The target is an Arm DNA-binding domain-containing protein from Gammaproteobacteria, possibly just one domain of it.

Target sequence: MALSDTKLRGLYGKPYSGPAEITEGDGLSVRITPAGTITFQYRYRWNGKPVRLTVGRYPSTSLKYARVIVGEMRALYM

Starting nanobody, numbered sequentially along the chain: QVQLQESGGGLVQAGGSLRLSCAASGSSFFIHEMGWYRQAPGKEREFVATIGYAGTTKYADSVKGRFTISRDNAKNTVYLQMNSLKPEDTAVYYCAVKAFSLRRPGGPRTYWGQGTQVTVSS

The two are predicted to dock like this:
């Protein structure tokens, strides 16, 4: 499991030089800016094209809730 | 498209109660937030109450303690229990939802109902 509250808390609002995107699986990922802004996304394909749906921003959207949104969206997708 | 069906409005005497309902329907949507807004004649539409998927509520100061918002996630339905109604609560009440869509991935969008009239007589 690539994401945790502890990991996100450690990254949030701090200079960041790692990968711009960290995936958890099942289409949930975070995109992290050099300034430490963290955005939750659901990645899927629509009409043959990759798509990223923004589901919220850490910390106002919790990791737990981001997983809920992505889980519901994934169920609709299938 | 998310389709919203409001019900429960009507005429009531001051001090009375009404319960508004709004059912959201559609395909490929997840309803993130549901709420109520109102617009009296000659006034701008104003916030009344919202409720998130996990149950977090927010209320306008003018309705705190008198109105209670709730939602049923299985039915995608939001309710507004309005107690101790006053003539100044007279307005068209609009249901609004914020929903994520697989077909329009730019983040959540707001959808509005057609409104239901609430009239509070003295």
């Amino acid at each position: 499991m690539a994401l945790s509250d502890t990991k996100l808390r450690g990254l949030y609002g701090k200079p960041y030089s790692g990968p711009a995107e960290i995936t958890e699986g099942d289409g949930l990922s975070v995109r992290i800016t050099p300034a430490g802004t963290i955005t939750f996304q659901y990645r899927y394909r629509w009409n043959g094209k990759p798509v990223r749906l923004t589901v919220g921003r850490y910390p106002s959207t919790s990791l737990k809730y981001a997983r809920v949104i992505v889980g519901e969206m994934r169920a609709l997708y299938m | 498209q998310v389709q919203l069906q409001e019900s429960g409005g009507g005429l009531v005497q001051a001090g009375g109660s009404l319960r508004l309902s709004c059912a959201a329907s559609g395909s490929s949507f997840f309803i993130h937030e549901m709420g109520w807004y109102r617009q009296a004649p000659g006034k701008e539409r104003e916030f009344v109450a919202t409720i998130g998927y996990a149950g977090t509520t927010k209320y306008a100061d003018s309705v705190k303690g008198r109105f209670t918002i709730s939602r049923d996630n299985a039915k995608n339905t939001v309710y507004l229990q309005m107690n101790s109604l006053k003539p100044e609560d007279t307005a068209v009440y609009y249901c609004a939802v914020k929903a994520f869509s697989l077909r329009r991935p730019g983040g959540p969008r707001t959808y509005w109902g057609q409104g239901t009239q609430v009239t509070v007589s003295s």

All structures and effects on binding described here are computed, not measured.

The first round puts isoleucine in place of Ser101 and tyrosine in place of Pro105, both in the binder's CDR3. Ser101 only grazes the target, while Pro105 rests on its strand residues Val51 and Leu53. Together the substitutions are predicted to weaken binding greatly. The variant has no reliable pose, so its contacts are unknown. Both side chains grow, and crowding is one possible cause.

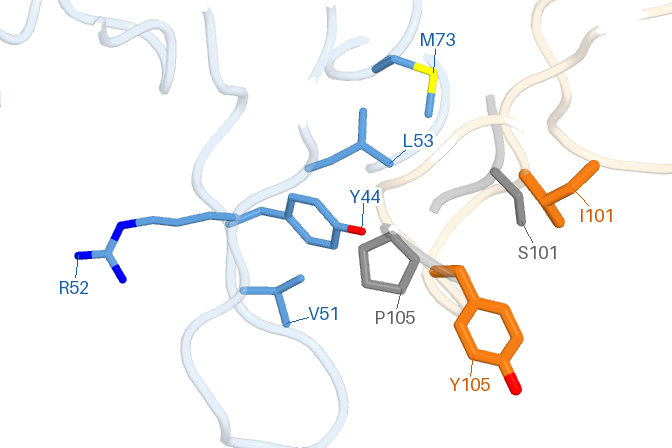
Ile101 and Tyr105 overlaid on the earlier pose near target Tyr44, Val51 and Leu53, with old side chains gray, new ones orange and target residues blue. These views use one predicted model apiece and draw its polar contacts as dashes; only those that persist from model to model count as bonds in the text.

Two changes are made to the starting binder: isoleucine in place of Leu102 and arginine in place of Gly107. Leu102 lies against target Tyr42, Tyr44, Trp46, Met73, Leu76 and Tyr77, and its backbone hydrogen-bonds to Tyr44. Gly107 brushes target Thr54. The predicted outcome for binding is a decline. No dependable complex emerges. Isoleucine's branch next to the backbone may fit this hydrophobic patch poorly, though the arginine could equally be responsible.

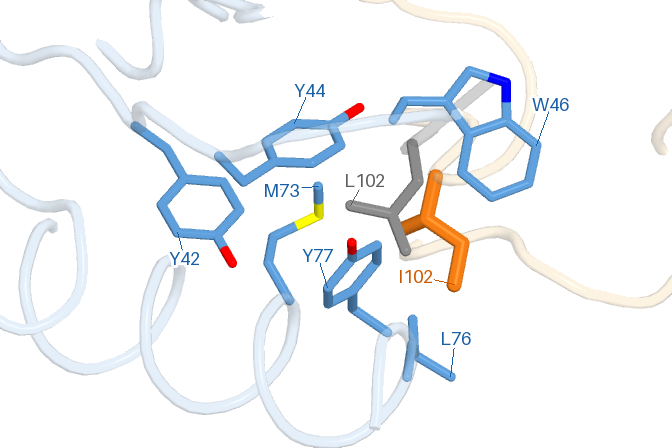
Isoleucine in place of Leu102, among target Tyr42, Tyr44, Trp46, Met73, Leu76 and Tyr77.

The next binder bears isoleucine in place of Arg103, which leans on target Trp46, and leucine in place of Pro105, the neighbor of target Val51 and Leu53. It is expected to stick far worse than the starting design. Its placement is uncertain. Arginine's long side chain suits the face of a tryptophan, so losing it may matter, as may the extra bulk at 105.

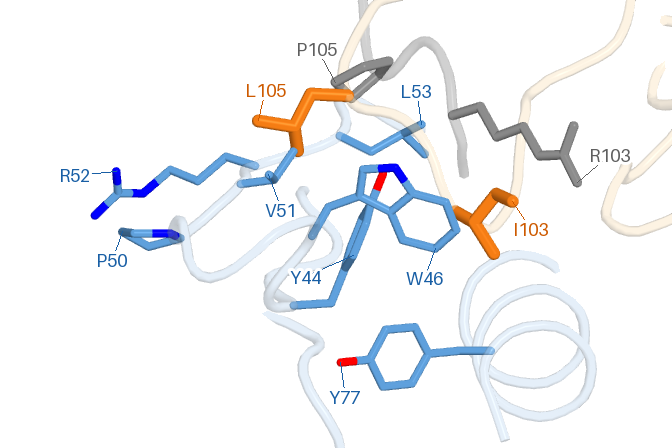
Ile103 and Leu105 overlaid on the earlier pose, by target Trp46, Val51 and Leu53.

Introduce valine in place of Tyr53, a CDR2 residue lying on the target's helix at Tyr65 and Val68, along with phenylalanine in place of Arg104, which hardly meets target Leu53, and the prediction is a steep decline in binding. The variant cannot be positioned with confidence. Valine may be too short to cover the helix as the ring does, but its effect is not isolated.

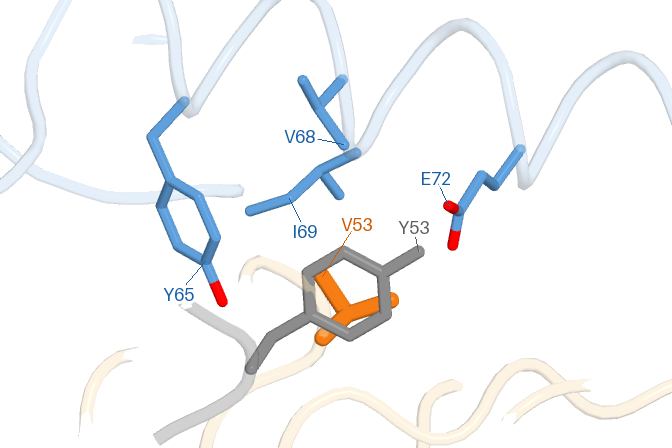
Valine in place of Tyr53, facing target Tyr65, Val68, Ile69 and Glu72.

In CDR1, leucine goes in place of His32, which both touches and hydrogen-bonds to target Tyr65. Next to the starting design, this variant is predicted to bind much worse. It yields no trustworthy pose. Leucine's side chain cannot form a hydrogen bond, which suggests that Tyr65 needs a polar partner here.

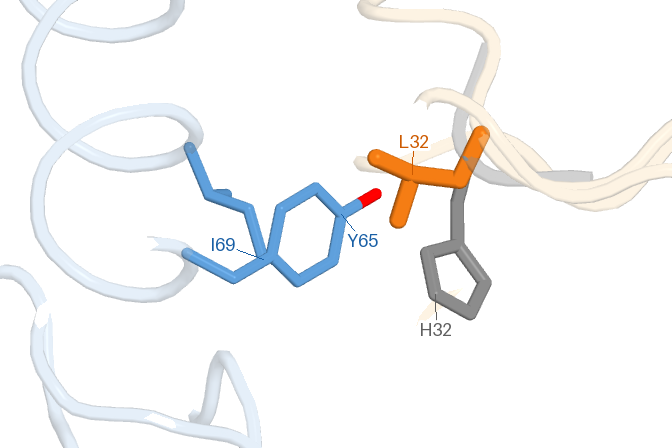
Leu32 overlaid on the earlier pose, beside target Tyr65 and Ile69.

The following round tests leucine in place of Arg104, whose contact with target Leu53 is marginal. The computed consequence for complex formation is essentially no difference, and the starting design is kept. Leu104 makes no consistent contact with the target. This side chain probably contributes little to the interface, so added hydrophobicity buys nothing.

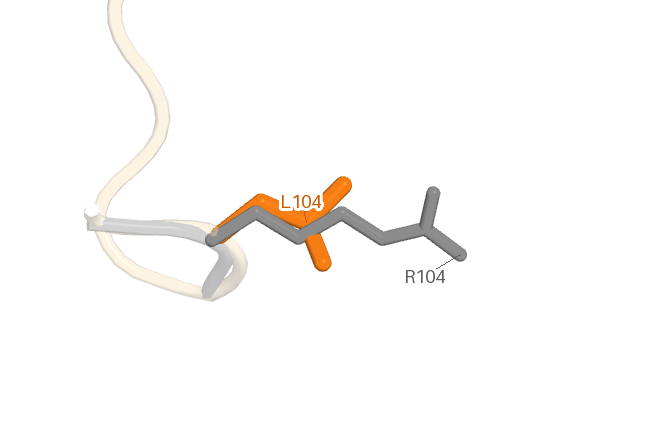
Leucine in place of Arg104, with no target residue near enough to draw.

Serine in place of Pro105, which sits on target Val51 and Leu53, is predicted to strengthen binding greatly, and the variant becomes the best design so far. Ser105 lies against target Arg52 and hydrogen-bonds to its backbone. The binder's Gly106 now makes backbone-to-backbone hydrogen bonds with target Arg52 and Thr54, and its Ser28 reaches target Trp46. In exchange, Tyr53 leaves target Val68, and Leu102 no longer packs against target Tyr42 or Tyr44. Removing proline's rigid ring probably frees CDR3 to line up with the target's strand and pair with its backbone.

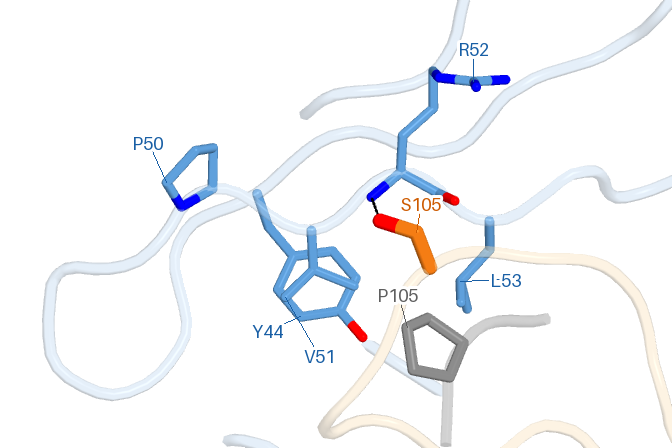
Serine in place of Pro105, along target Pro50, Val51, Arg52 and Leu53.

The Ser105 binder next receives tyrosine in place of Phe30 and tryptophan in place of Leu102. Phe30, in CDR1, sits on the target's helix at Ile69, Glu72 and Met73. Leu102 touches target Trp46 and Met73 and keeps its backbone bond to Tyr44. The modelled outcome for binding is a large decline. No convincing pose is found. Either an added hydroxyl or a much larger ring could upset a close hydrophobic fit.

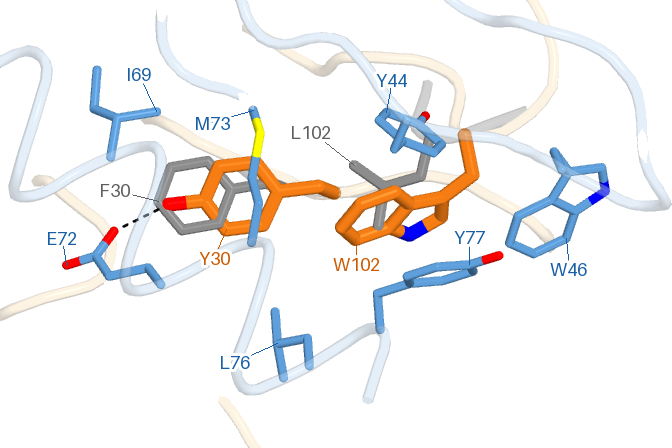
Tyr30 and Trp102, with target Trp46, Ile69, Glu72 and Met73 among the residues around them.

Another binder carries serine in place of Arg104 and leucine in place of Pro108. The old residues only skim the target, at Val51 and Leu53 and at Thr54 respectively. It is predicted to stick far worse than the best design so far. Ser104 remains peripheral and Leu108 finds no stable contact. Elsewhere, Ser105 loses its bond to target Arg52, Ser28 leaves target Trp46 and Tyr53 leaves target Glu72, despite some regained packing by Tyr53 and Leu102. The effect looks indirect, perhaps through a change in the shape of CDR3.

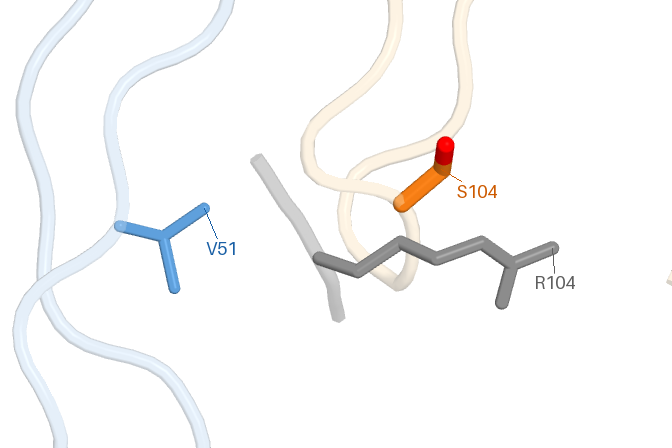
Serine in place of Arg104, near target Val51.

Put methionine in place of Phe30, which covers target Ile69, Glu72 and Met73, and what you get is a sharp drop in predicted binding. The complex is too uncertain to read contacts from. Methionine is also hydrophobic, so the helix seems to need phenylalanine's flat, rigid shape as well.

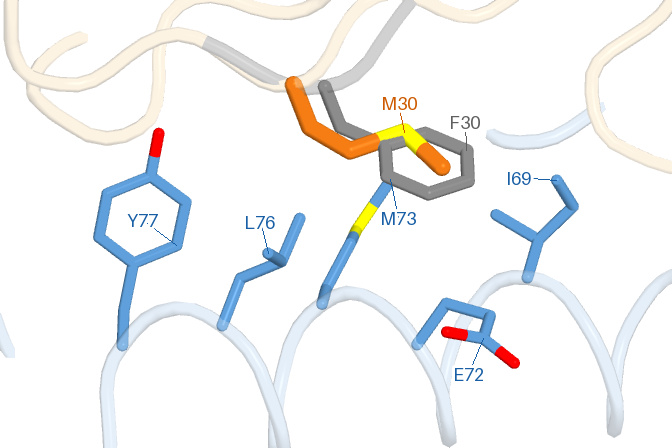
Methionine in place of Phe30, facing target Ile69, Glu72, Met73, Leu76 and Tyr77.

This round puts histidine in place of both Ser105 and Gly106, which hydrogen-bond to the target's backbone, the first at Arg52 and the second at Arg52 and Thr54. Against the best design so far, the variant is computed to bind far worse. His105 hydrogen-bonds to target Tyr44 and touches Trp46 and Val51, but His106 only grazes target Leu53. The strand pairing is gone, as is the contact of Ser28 with target Trp46. The rings probably hold the loop off the strand, and the new contacts do not compensate.

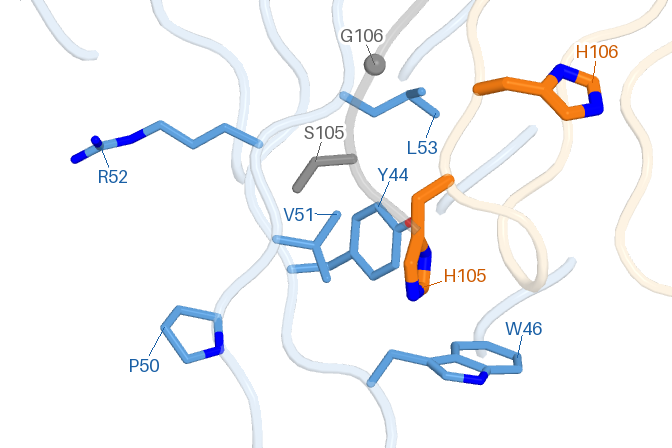
His105 and His106, near target Tyr44, Trp46, Val51, Arg52 and Leu53.

Next come tyrosine in place of Gly106, the backbone partner of target Arg52 and Thr54, and alanine in place of Gly107, which lightly touches Thr54. The predicted consequence for complex formation is a heavy loss. There is no credible pose. As with histidine, a ring at 106 may block the close approach that backbone pairing requires.

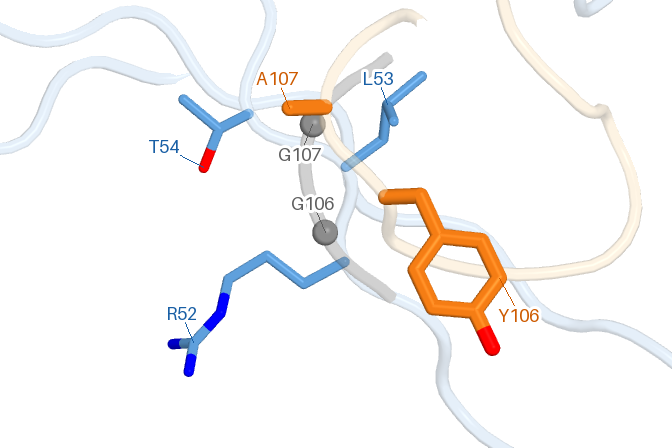
Tyr106 and Ala107, beside target Arg52, Leu53 and Thr54.

Proline in place of Leu102 is combined with alanine in place of Ser105. Leu102 contacts target Tyr44, Trp46 and Met73, and Ser105 bonds to the backbone of target Arg52. The pair is expected to weaken binding severely. How the variant would sit is unresolved. Proline constrains the loop and alanine removes a hydroxyl, and this round cannot separate the two effects.

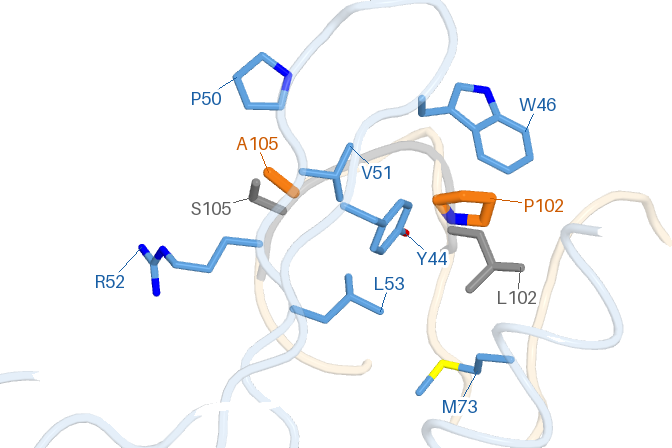
Pro102 and Ala105 overlaid on the earlier pose, near target Tyr44, Trp46, Arg52 and Met73.

The binder is then given phenylalanine in place of His32, which hydrogen-bonds to target Tyr65, and isoleucine in place of Leu102, which lies on target Trp46 and Met73. The computed outcome for binding is a major decline. Again no firm pose results. Phenylalanine offers a ring without histidine's polar nitrogens, which fits the earlier leucine result at 32, although Ile102 has also appeared in a poorer variant.

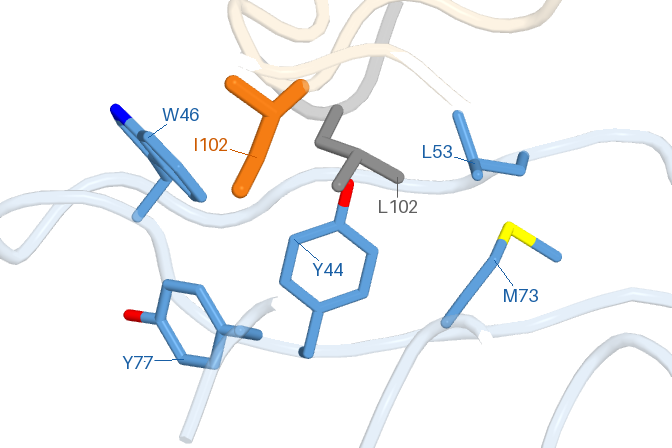
Ile102 overlaid on the earlier pose, among target Tyr44, Trp46, Leu53, Met73 and Tyr77.

A further binder bears glutamate in place of Ser28, the CDR1 residue touching target Trp46, and alanine in place of Gly107, at the fringe of target Thr54. It is predicted to stick better than the best design so far, and both substitutions are carried forward. Glu28 keeps the contact with Trp46 and adds a hydrogen bond, plausibly from the indole NH to its carboxylate. Ala107 stays peripheral, and His32 gains a backbone hydrogen bond with target Tyr65. The new bonds may explain the gain, though neither substitution is tested alone. Since Ala107 is tolerated here, Tyr106 is the likelier cause of that earlier pair's loss.

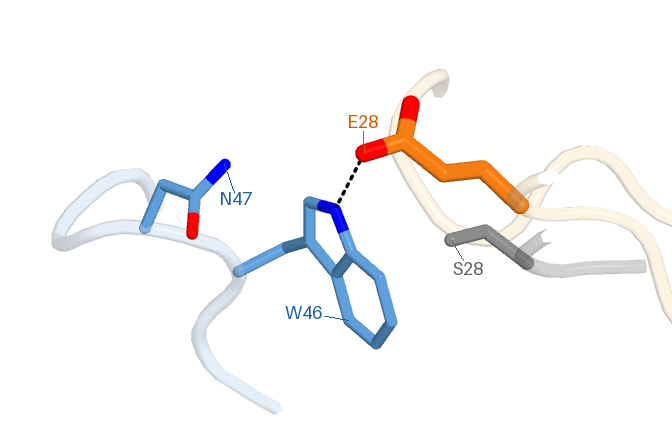
Glutamate in place of Ser28, next to target Trp46 and Asn47.

Take tryptophan in place of Phe30, which now contacts target Ile69, Glu72, Met73 and Tyr77, together with valine in place of Ser105, the partner of target Arg52, and the result is a large fall in expected binding. The prediction settles on no clear arrangement. Tryptophan may be too big for the site on the helix, and branched valine may hinder strand pairing.

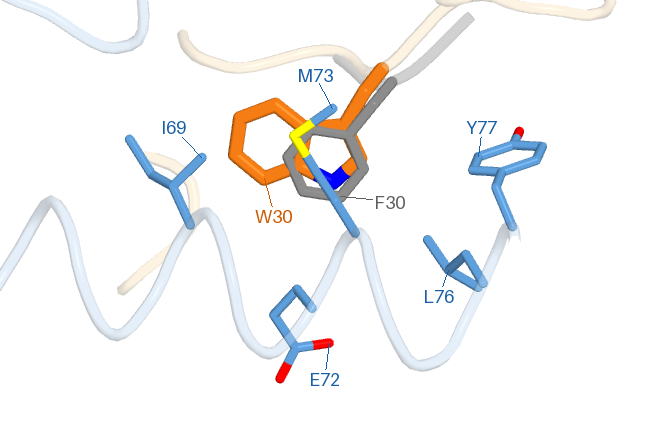
Tryptophan in place of Phe30, facing target Ile69, Glu72, Met73, Leu76 and Tyr77.

Proline in place of Leu102 is now tried alone. The leucine touches target Trp46, Met73 and Tyr77, with its backbone bonded to Tyr44. Compared with the best design so far, the variant is predicted to bind much worse. Pro102 keeps the backbone bond and most of the packing, trading target Tyr77 for Leu76. Farther away, Glu28 loses its bond to target Trp46, Phe30 leaves target Met73, and His32 loses its backbone bond to target Tyr65, while His32 and Tyr53 gain some packing. Proline may shift how the whole binder sits, at the expense of CDR1.

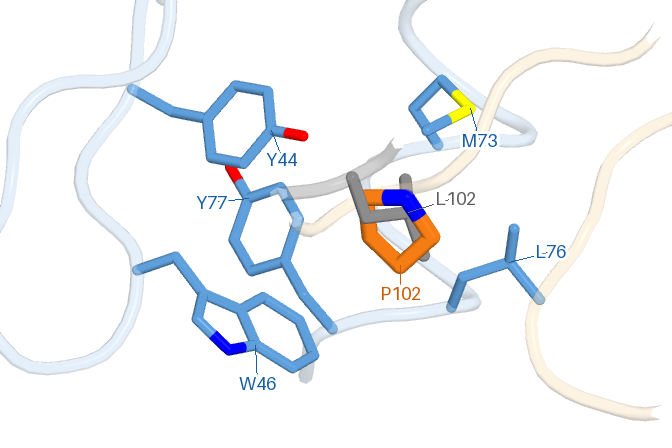
Proline in place of Leu102, among target Tyr44, Trp46, Met73, Leu76 and Tyr77.

The next round pairs proline in place of Gly52, a CDR2 residue just within reach of target Tyr65, with glycine in place of Ser105, which bonds to the backbone of target Arg52. The modelled consequence for complex formation is a gain, and this becomes the best design so far. Pro52 rests against Tyr65, while Gly105 gives up the serine's bond and only brushes the strand. The binder's Phe29 gains a backbone hydrogen bond to target Tyr77, and Phe30 reaches target Leu76. Glu28 loses its bond to target Trp46, and Leu102 leaves target Met73. Proline stacks well on aromatic rings and glycine keeps CDR3 flexible, so either could help. The hydrogen bonds from Ser105 and Glu28 appear dispensable.

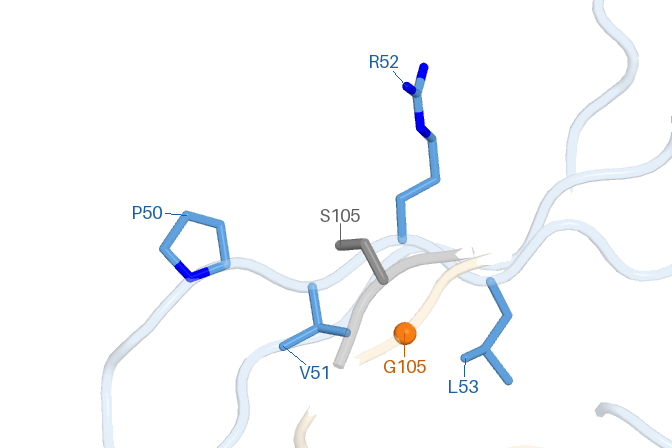
Glycine in place of Ser105, along target Pro50, Val51, Arg52 and Leu53.

Leucine in place of Phe100, a CDR3 residue spanning target Leu53 and Val55 on the strand and Ile69 on the helix, is predicted to weaken binding greatly. Leu100 keeps Leu53 and picks up target Met73 but loses Val55 and Ile69. Phe30 also leaves target Leu76 and Tyr53 loses packing on target Tyr65, although Glu28 regains its hydrogen bond and His32 gains packing. The smaller side chain probably cannot fill the space between strand and helix.

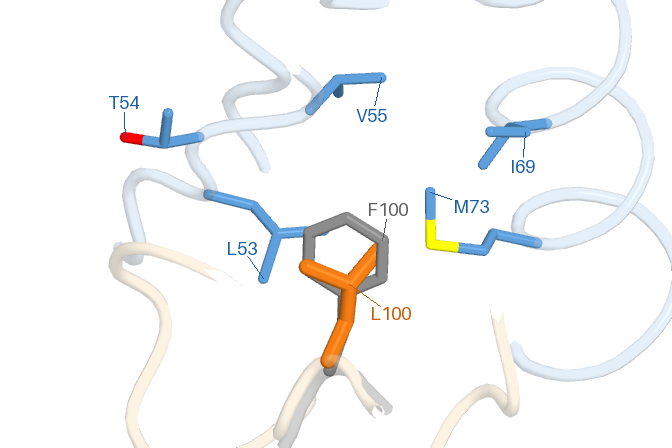
Leucine in place of Phe100, among target Leu53, Thr54, Val55, Ile69 and Met73.

The best design overall carries Glu28, Pro52, Gly105 and Ala107. It has a confidently modelled interface and is predicted to bind far better than the starting nanobody.

Final sequence: QVQLQESGGGLVQAGGSLRLSCAASGSEFFIHEMGWYRQAPGKEREFVATIPYAGTTKYADSVKGRFTISRDNAKNTVYLQMNSLKPEDTAVYYCAVKAFSLRRGGAPRTYWGQGTQVTVSS

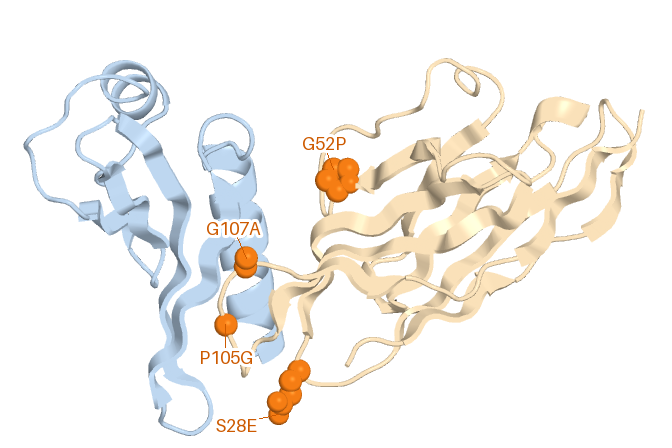
The whole final complex, with the target pale blue, the binder pale orange and the side chains that differ from the start as orange spheres.

The predictions favor a binder that covers the target's helix and pairs with the neighboring strand. On the helix, they favor phenylalanine at binder position 30, against target Ile69, Glu72, Met73 and Leu76, and a hydrogen-bonding histidine at 32 for target Tyr65. The binder's Pro52 and Tyr53 also meet Tyr65, with Tyr53 extending to target Ile69 and hydrogen-bonding to Glu72. Phenylalanine at 100 bridges helix and strand. Leucine at 102 suits target Trp46 and Tyr77, and the binder's Glu28 and Arg103 add contact with Trp46.

Along the strand, the predictions favor serine or glycine at 105 and glycine at 106, whose backbone pairs with target Arg52 and Thr54. They disfavor methionine at 30, leucine at 32 or 100, and proline at 102 or 105, each shown by a single substitution. Larger rings at 30 and 102 and bulky side chains at 105 and 106 also look best avoided, though that evidence comes only from paired substitutions.